# Designing a minibinder against a Desulfuromonas hemerythrin-like metal-binding domain protein

Target sequence: MGTFIPWTDQICIGIQEIDEQHKQLVELINRLYDAMTQGADRQQAATEILQELMQYTIVHFAVEESLFRIFDYPDYETHRERHQQLRDQVIDINKRVQAGERLITPELLFFLRKWITSHIMVEDKAYGPFLLAKGIEKNWRRTSWLGRIWPGARR

Starting binder: QERSREELLKEFKFALKKFFAAVVNFLMDNPPGPTSETLEKFDELLDKYQDKLKKMYRKIIRRDEEDQ

Predicted complex (target, then binder):
Amino acid sequence: MGTFIPWTDQICIGIQEIDEQHKQLVELINRLYDAMTQGADRQQAATEILQELMQYTIVHFAVEESLFRIFDYPDYETHRERHQQLRDQVIDINKRVQAGERLITPELLFFLRKWITSHIMVEDKAYGPFLLAKGIEKNWRRTSWLGRIWPGARR
Amino acid sequence: QERSREELLKEFKFALKKFFAAVVNFLMDNPPGPTSETLEKFDELLDKYQDKLKKMYRKIIRRDEEDQ
């Protein structure tokens, strides 16, 4: 049995910093799944991971939107609207979970999986060639920052 | 007299590299926790780099239009 969302090279859009952010999002969702399916304190462990996922989602979207504005990406508005929809949903769900008003459910896990894989494979993959043509380097940094920011994120 | 397209592009790529480094450094200095304050600081960081990078990119685009 593999991970909930297996990382493959097909997911890469070709920009190192963005691919690393996508990998971190995928890894956070996989950690959320693992917390929900293993261990004694499933809701508490998952609640902590959901907080991290919310923060990282917002940061990731803000970075992508900044690049779109810098380079005048033609599909910016459509991309931003989908970002806003997920951003609002994740913020609302996290707020209610942190307040003890809502539980993390399998339906949320499947929603996140469907959303992130569709988002990366369709929308984000479309902008990769556009940004590369504008001079963003493919291998921006040699050292991955994932292990330095979230030590438990590396698998 | 004026900087060439290649020089402007080199300066822009260097500034963009600094933008990504600043994002990584910010995340390393602000581990996950209360998110609203951290996100406000992050938005300020992004606005600062966004404005500078967009102005630099526009110089490259204007140079390309002049060379046509």

All structures here are computed rather than measured, and each effect on binding is a judgment drawn from a model's assessment of the predicted interface.

## Variant 1

How does Phe20→Tyr in the binder's first helix compare with the starting design?

Result: It underperforms in silico. Binder Phe20 lies against target Glu17, Leu67 and Trp140, whereas tyrosine keeps only Trp140. The binder moves, and its Val23, Val24 and Leu27 lose hydrophobic contacts. The added hydroxyl probably fits this largely nonpolar patch poorly. The starting design remains the current lead.

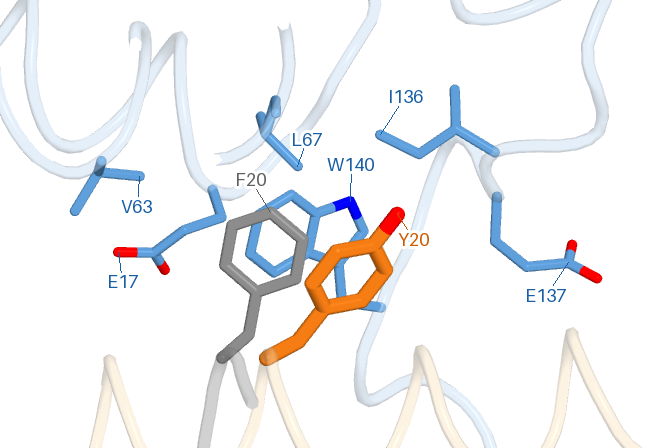
Phe20→Tyr near target Glu17, Leu67 and Trp140, with the old side chain gray, the new one orange and target residues blue. Here and below, any dashes link polar atoms that lie close in one sampled model; a bond that most other predictions lack is treated as absent in the text.

## Variant 2

What does Lys17→Arg + Ala21→Leu + Gln50→Ile + Tyr57→Ile do?

Result: This is a predicted loss. In the second helix, binder Ile50 cannot make glutamine's hydrogen bond to target Arg69, and Ile57 keeps target Phe71 but not Lys134. Binder Arg17 leaves target Trp140, while position 21 has no lasting contact either way. No single swap can be blamed.

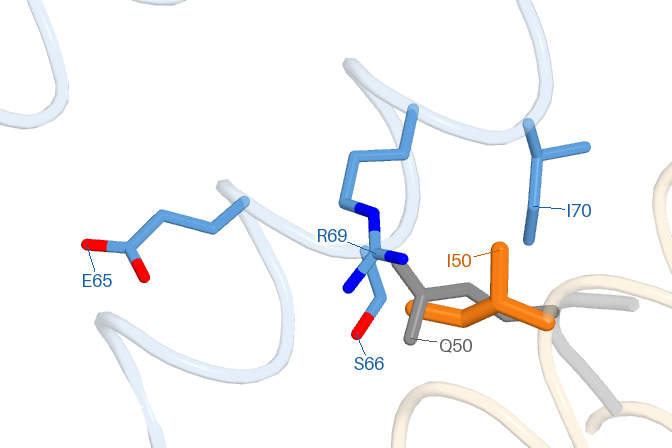
Gln50→Ile beside target Ser66, Arg69 and Ile70.

## Variant 3

How does Lys17→Trp + Phe20→Leu + Leu46→Ile fare?

Result: The calculation disfavors it. Binder Trp17 spreads over target Glu17, Trp140, Arg141 and Trp145, but Leu20 gives up phenylalanine's partners for target Val63. Position 46 stays against target Ala62. The tryptophan's broader reach may not offset what position 20 loses.

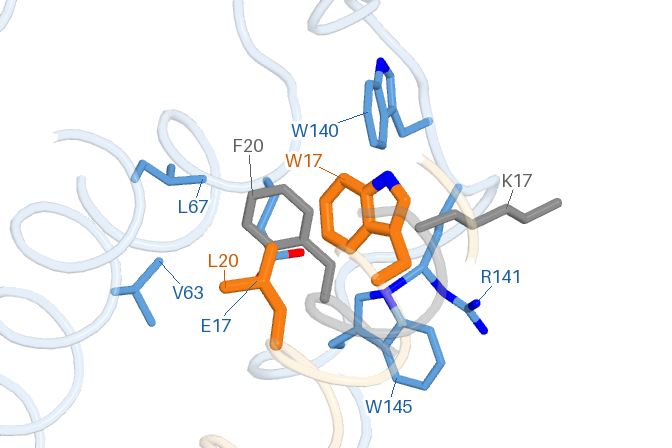
Phe20→Leu and Lys17→Trp with target Val63, Leu67, Trp140 and Trp145.

## Variant 4

What follows from Val23→Leu + Leu27→Ile + Leu53→Pro?

Result: A large predicted loss follows. The binder repositions, with Leu23 moving from target Val63 to Ala62 and Ile27 trading target Ile149 for Gln55 and Ile58. Binder Pro53 still meets target Ile70, but proline lacks the backbone NH that a helix needs and may destabilize the second helix.

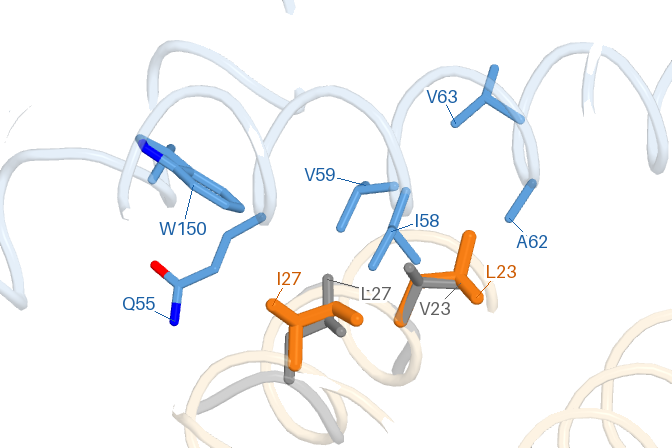
Leu27→Ile and Val23→Leu near target Ile58, Val59 and Ala62, with the old binder laid onto the new pose.

## Variant 5

What happens with Phe12→Arg alone?

Result: It underperforms badly in silico, and the model cannot place the binder reliably. In the current lead, the first helix's Phe12 rests against target Ile70 and Phe71. A charged side chain is probably a poor substitute on this oily surface.

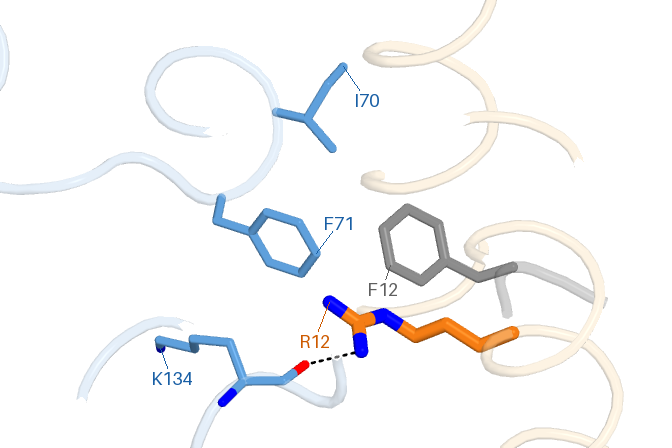
Phe12→Arg by target Ile70, Phe71 and Lys134.

## Variant 6

How does Leu27→Val + Leu39→Glu + Leu53→Phe compare?

Result: It is strongly disfavored by the calculation, with no dependable binding arrangement. The binder's original leucines cover hydrophobic target residues: Leu27 meets Val59 and Ile149, Leu39 meets Ile58, and Leu53 meets Ile70. Shortening the first, charging the second or enlarging the third could each spoil the fit.

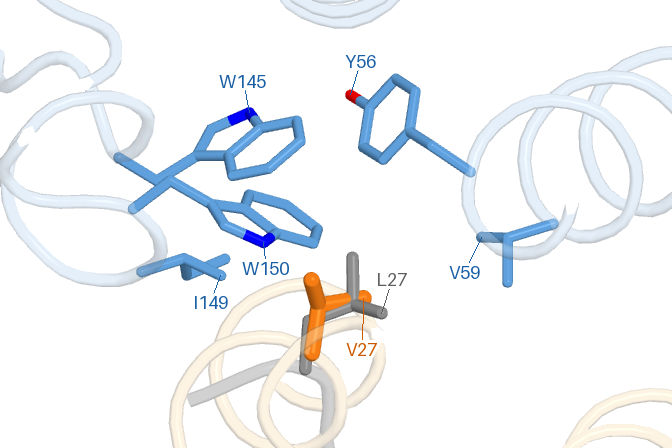
Leu27→Val near target Val59 and Ile149, with the variant laid onto the earlier design's pose.

## Variant 7

What does Gln50→Thr do by itself?

Result: It outperforms the starting design in silico and becomes the current lead. Binder Gln50 hydrogen-bonds to target Arg69, whereas Thr50 bonds to target Ser66 and still touches Arg69 and Ile70. Binder Asp51 gains a salt bridge with that arginine, and binder Phe19 reaches target Ser66. A short hydroxyl side chain seems to suit the serine while leaving the arginine available.

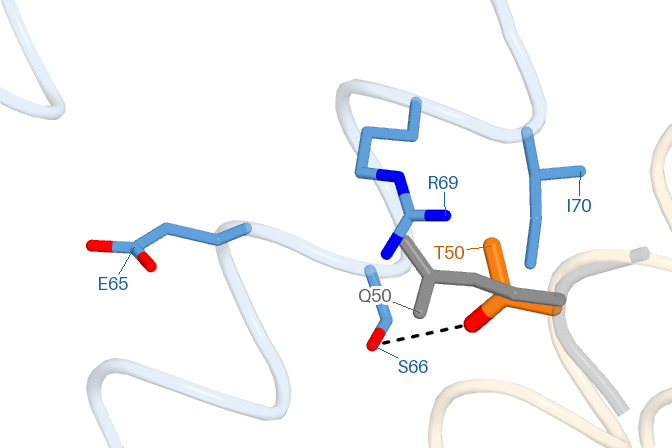
Gln50→Thr among target Ser66, Arg69 and Ile70.

## Variant 8

How does Lys13→Tyr + Phe20→Lys + Met28→Lys fare?

Result: The outcome is a predicted loss. Binder Lys20 forms a salt bridge with target Glu17 but abandons target Leu67, Ile136 and Trp140. Binder Tyr13 exchanges a salt bridge with target Glu137 for a hydrogen bond to the Gly135 backbone, and position 28 loses its faint contacts. The new polar bonds probably cannot repay the lost hydrophobic burial.

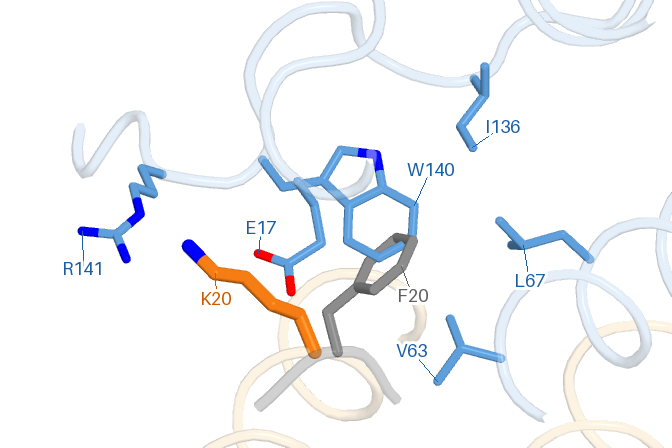
Phe20→Lys with target Glu17, Leu67, Ile136 and Trp140.

## Variant 9

What comes of Leu16→Phe + Leu27→Gly + Phe42→Tyr?

Result: It falls far below the current lead in silico. Binder Phe16 moves from target Ile136 and Trp140 to Leu67 and Trp145, and Tyr42 from target Val59 to Ile58. Without a side chain, binder Gly27 releases target Tyr56 and Val59. The rearrangement also takes binder Phe12 off target Ile70 and Phe71, which may be especially costly.

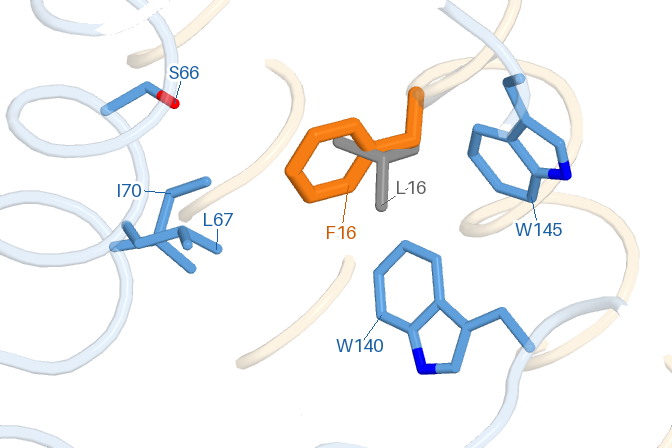
Leu16→Phe near target Leu67, Trp140 and Trp145, with the old binder laid onto the new pose.

## Variant 10

What about Lys17→Arg + Leu27→Asn + Leu53→Asn + Lys54→Phe?

Result: The predicted loss is large, and the binder's placement becomes uncertain. Polar asparagines replace leucines that cover target Tyr56, Val59 and Ile70, plausibly weakening both helices' hold. The swaps also remove binder lysines lying against target Trp140 and Ile70, so the cause remains open.

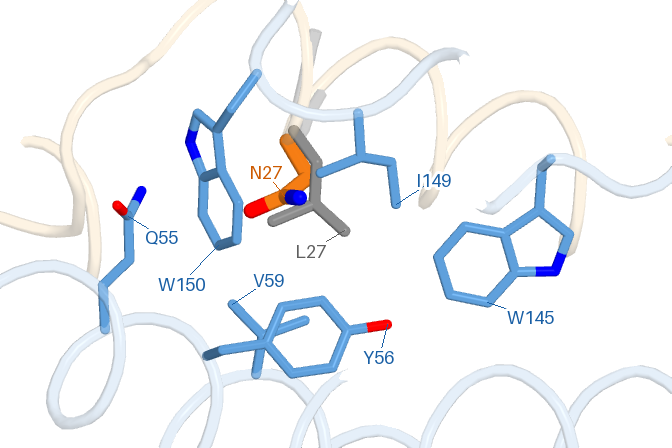
Leu27→Asn near target Tyr56 and Val59, with the variant laid onto the earlier design's pose.

## Variant 11

How does Leu9→Gln + Lys13→Met + Met28→Arg + Leu46→Thr compare?

Result: The calculation favors it, and all these swaps enter the current lead. Binder Gln9 hydrogen-bonds to the target Gly135 backbone, where leucine had no regular partner. Binder Met13 loses the salt bridge to target Glu137 but lies against both that residue and Trp140. Binder Arg28 makes no lasting contact, and Thr46 only grazes target Ala62 and Ser66. A better fit to the target loop may explain the gain, though no swap is isolated.

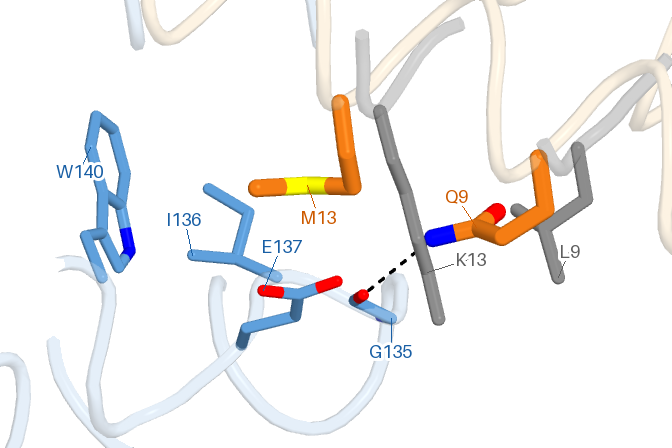
Lys13→Met and Leu9→Gln beside target Gly135, Glu137 and Trp140.

## Variant 12

What does Phe12→Trp + Leu16→Phe + Phe42→His + Asp47→Ser do?

Result: It underperforms by a wide margin in silico. Binder Trp12 leaves target Ile70 and Phe71, while Phe16 slides from target Trp140 toward Phe71. Binder His42 loses target Val59, and Ser47 cannot keep aspartate's salt bridge with target Arg69. The larger rings may push the first helix out of place as the second loses support.

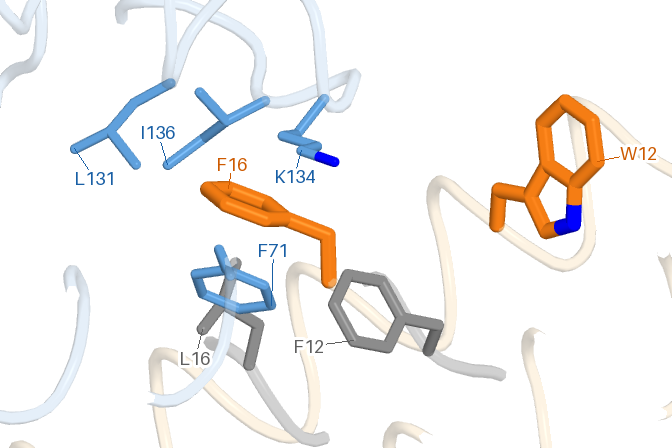
Leu16→Phe and Phe12→Trp near target Phe71, Lys134 and Ile136, with the old binder laid onto the new pose.

## Variant 13

What follows from Leu16→Phe + Phe19→Tyr + Pro34→Val?

Result: The calculation strongly disfavors it. Binder Tyr19 adds hydrogen bonds to target Ser66 and the Ala62 backbone, but Phe16 leaves target Ile136 and Trp140 for Leu67, Ile70, Trp145 and Leu146. Binder Gln9, Met13 and Lys17 lose contacts with the target loop, and Val34, in the binder's own loop, drops target Gln55. Leu16→Phe again accompanies a displaced binder, hinting that the ring fits poorly.

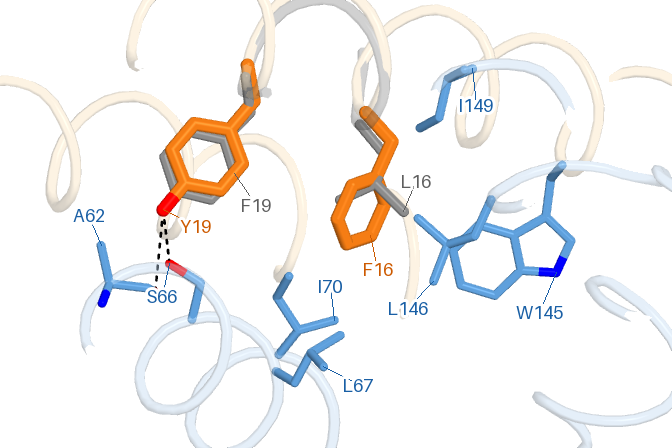
Leu16→Phe and Phe19→Tyr near target Ala62, Ser66 and Leu67, with the old binder laid onto the new pose.

## Variant 14

How does Phe19→Tyr + Phe20→Ile + Pro32→Ser fare?

Result: This predicted gain makes it the current lead. Binder Tyr19 forms the same hydrogen bonds as in variant 13, so those alone do not ensure a gain. Binder Ile20 leaves target Glu17 and Leu67, keeps Val63 and Trp140, and adds Trp145 and Leu146. In the binder's loop, Ser32 bonds through its backbone to target Asn94 and Gln98, replacing proline's contacts with Gln51 and Glu52. A compact hydrophobe and a freer loop may together let the binder settle into its new position.

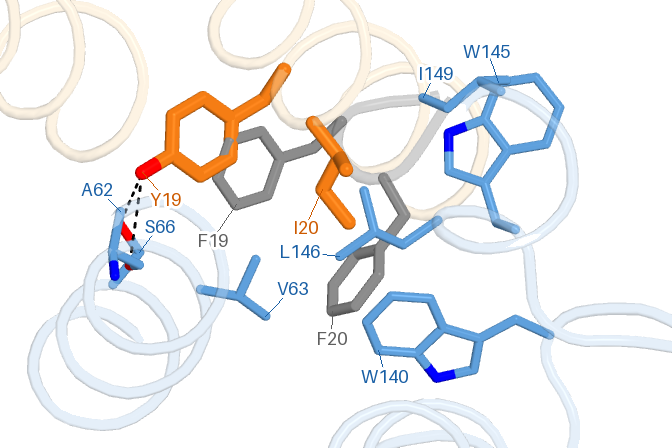
Phe20→Ile and Phe19→Tyr with target Ala62, Val63, Ser66, Trp140 and Trp145.

## Variant 15

What comes of Leu16→Ile + Leu39→Val + Leu53→Met?

Result: It is roughly level in silico, and the current lead stays. Binder Ile16 keeps target Trp140 but loses Leu67, Met53 still covers target Ile70, and Val39 withdraws from target Ile58, Arg87 and Ile91. New contacts from binder Val23 to target Val59 and Ala62 may compensate.

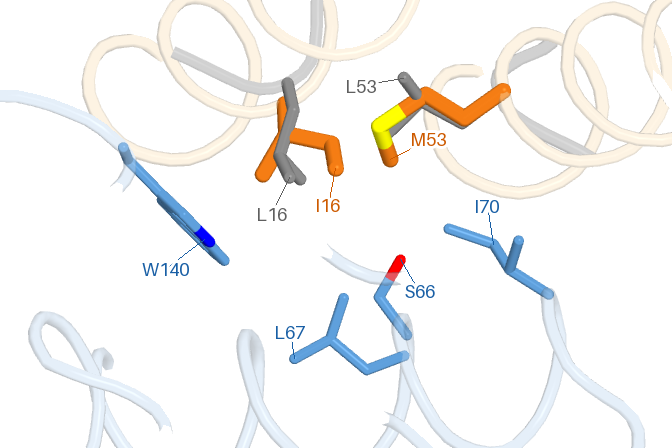
Leu16→Ile and Leu53→Met near target Leu67, Ile70 and Trp140.

## Variant 16

What does Leu27→Thr + Gly33→Lys + Leu39→Trp + Tyr57→His do?

Result: It brings a large predicted loss. Binder His57 keeps the hydrogen bond to the target Lys134 backbone but loses Ile70, and Thr27 trades target Gln55 for Val59. Binder Lys33 and Trp39 find no lasting partners. Val39 also lost its contacts without a net penalty, so the wider displacement, which separates binder Leu16 from target Trp140, may matter more.

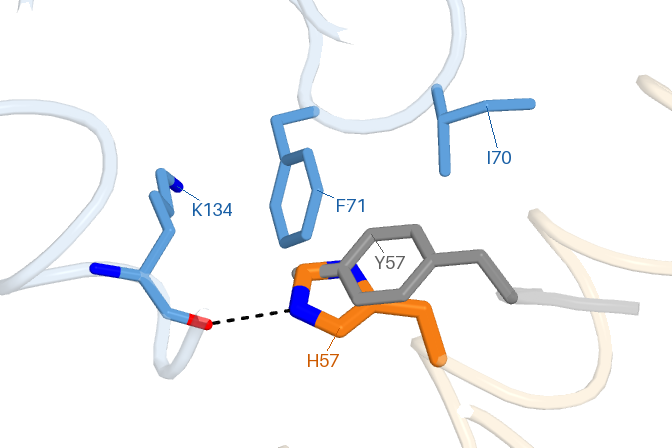
Tyr57→His beside target Ile70, Phe71 and Lys134.

## The resulting design

Variant 14 is the best overall, far outperforming the start in silico, with a confidently predicted interface. It carries Leu9→Gln + Lys13→Met + Phe19→Tyr + Phe20→Ile + Met28→Arg + Pro32→Ser + Leu46→Thr + Gln50→Thr.

Final sequence: QERSREELQKEFMFALKKYIAAVVNFLRDNPSGPTSETLEKFDELTDKYTDKLKKMYRKIIRRDEEDQ

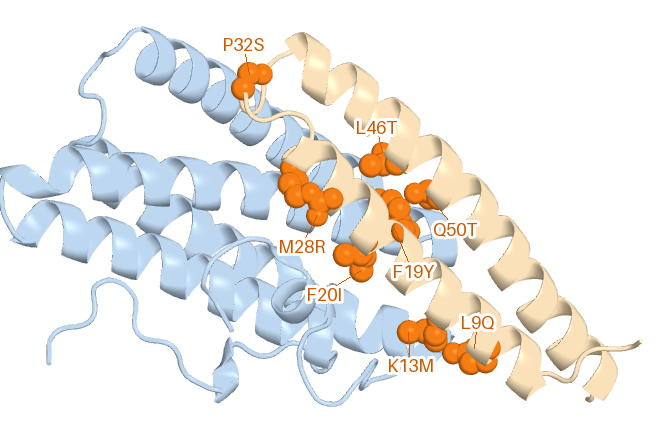
The whole final complex, with the target pale blue, the binder pale orange and side chains that differ from the start as orange spheres.

## What this target wants from a binder

The predictions favor a hydrophobic face across both helices. Binder Phe12, Leu53 and Tyr57 cover the target's Ile70–Phe71 patch. Medium aliphatic side chains at binder positions 16 and 20 meet target Trp140 and nearby hydrophobic residues, while Leu27 and Phe42 lie against target Ile58.

Around that face, they favor well-placed polar groups. Binder Thr50, the only gain traced to a single swap, joins Tyr19 in bonding to target Ser66. Binder Asp47 and Asp51 pair with target Arg69, Gln9 bonds to target Glu137, and the Ser32 backbone reaches target Asn94 and Gln98.

The calculations argue most directly against arginine at binder position 12 and tyrosine at 20. Phenylalanine at 16, lysine at 20, proline or asparagine at 53, and every replacement tried for Leu27 appear only in disfavored combinations, so their individual costs remain uncertain.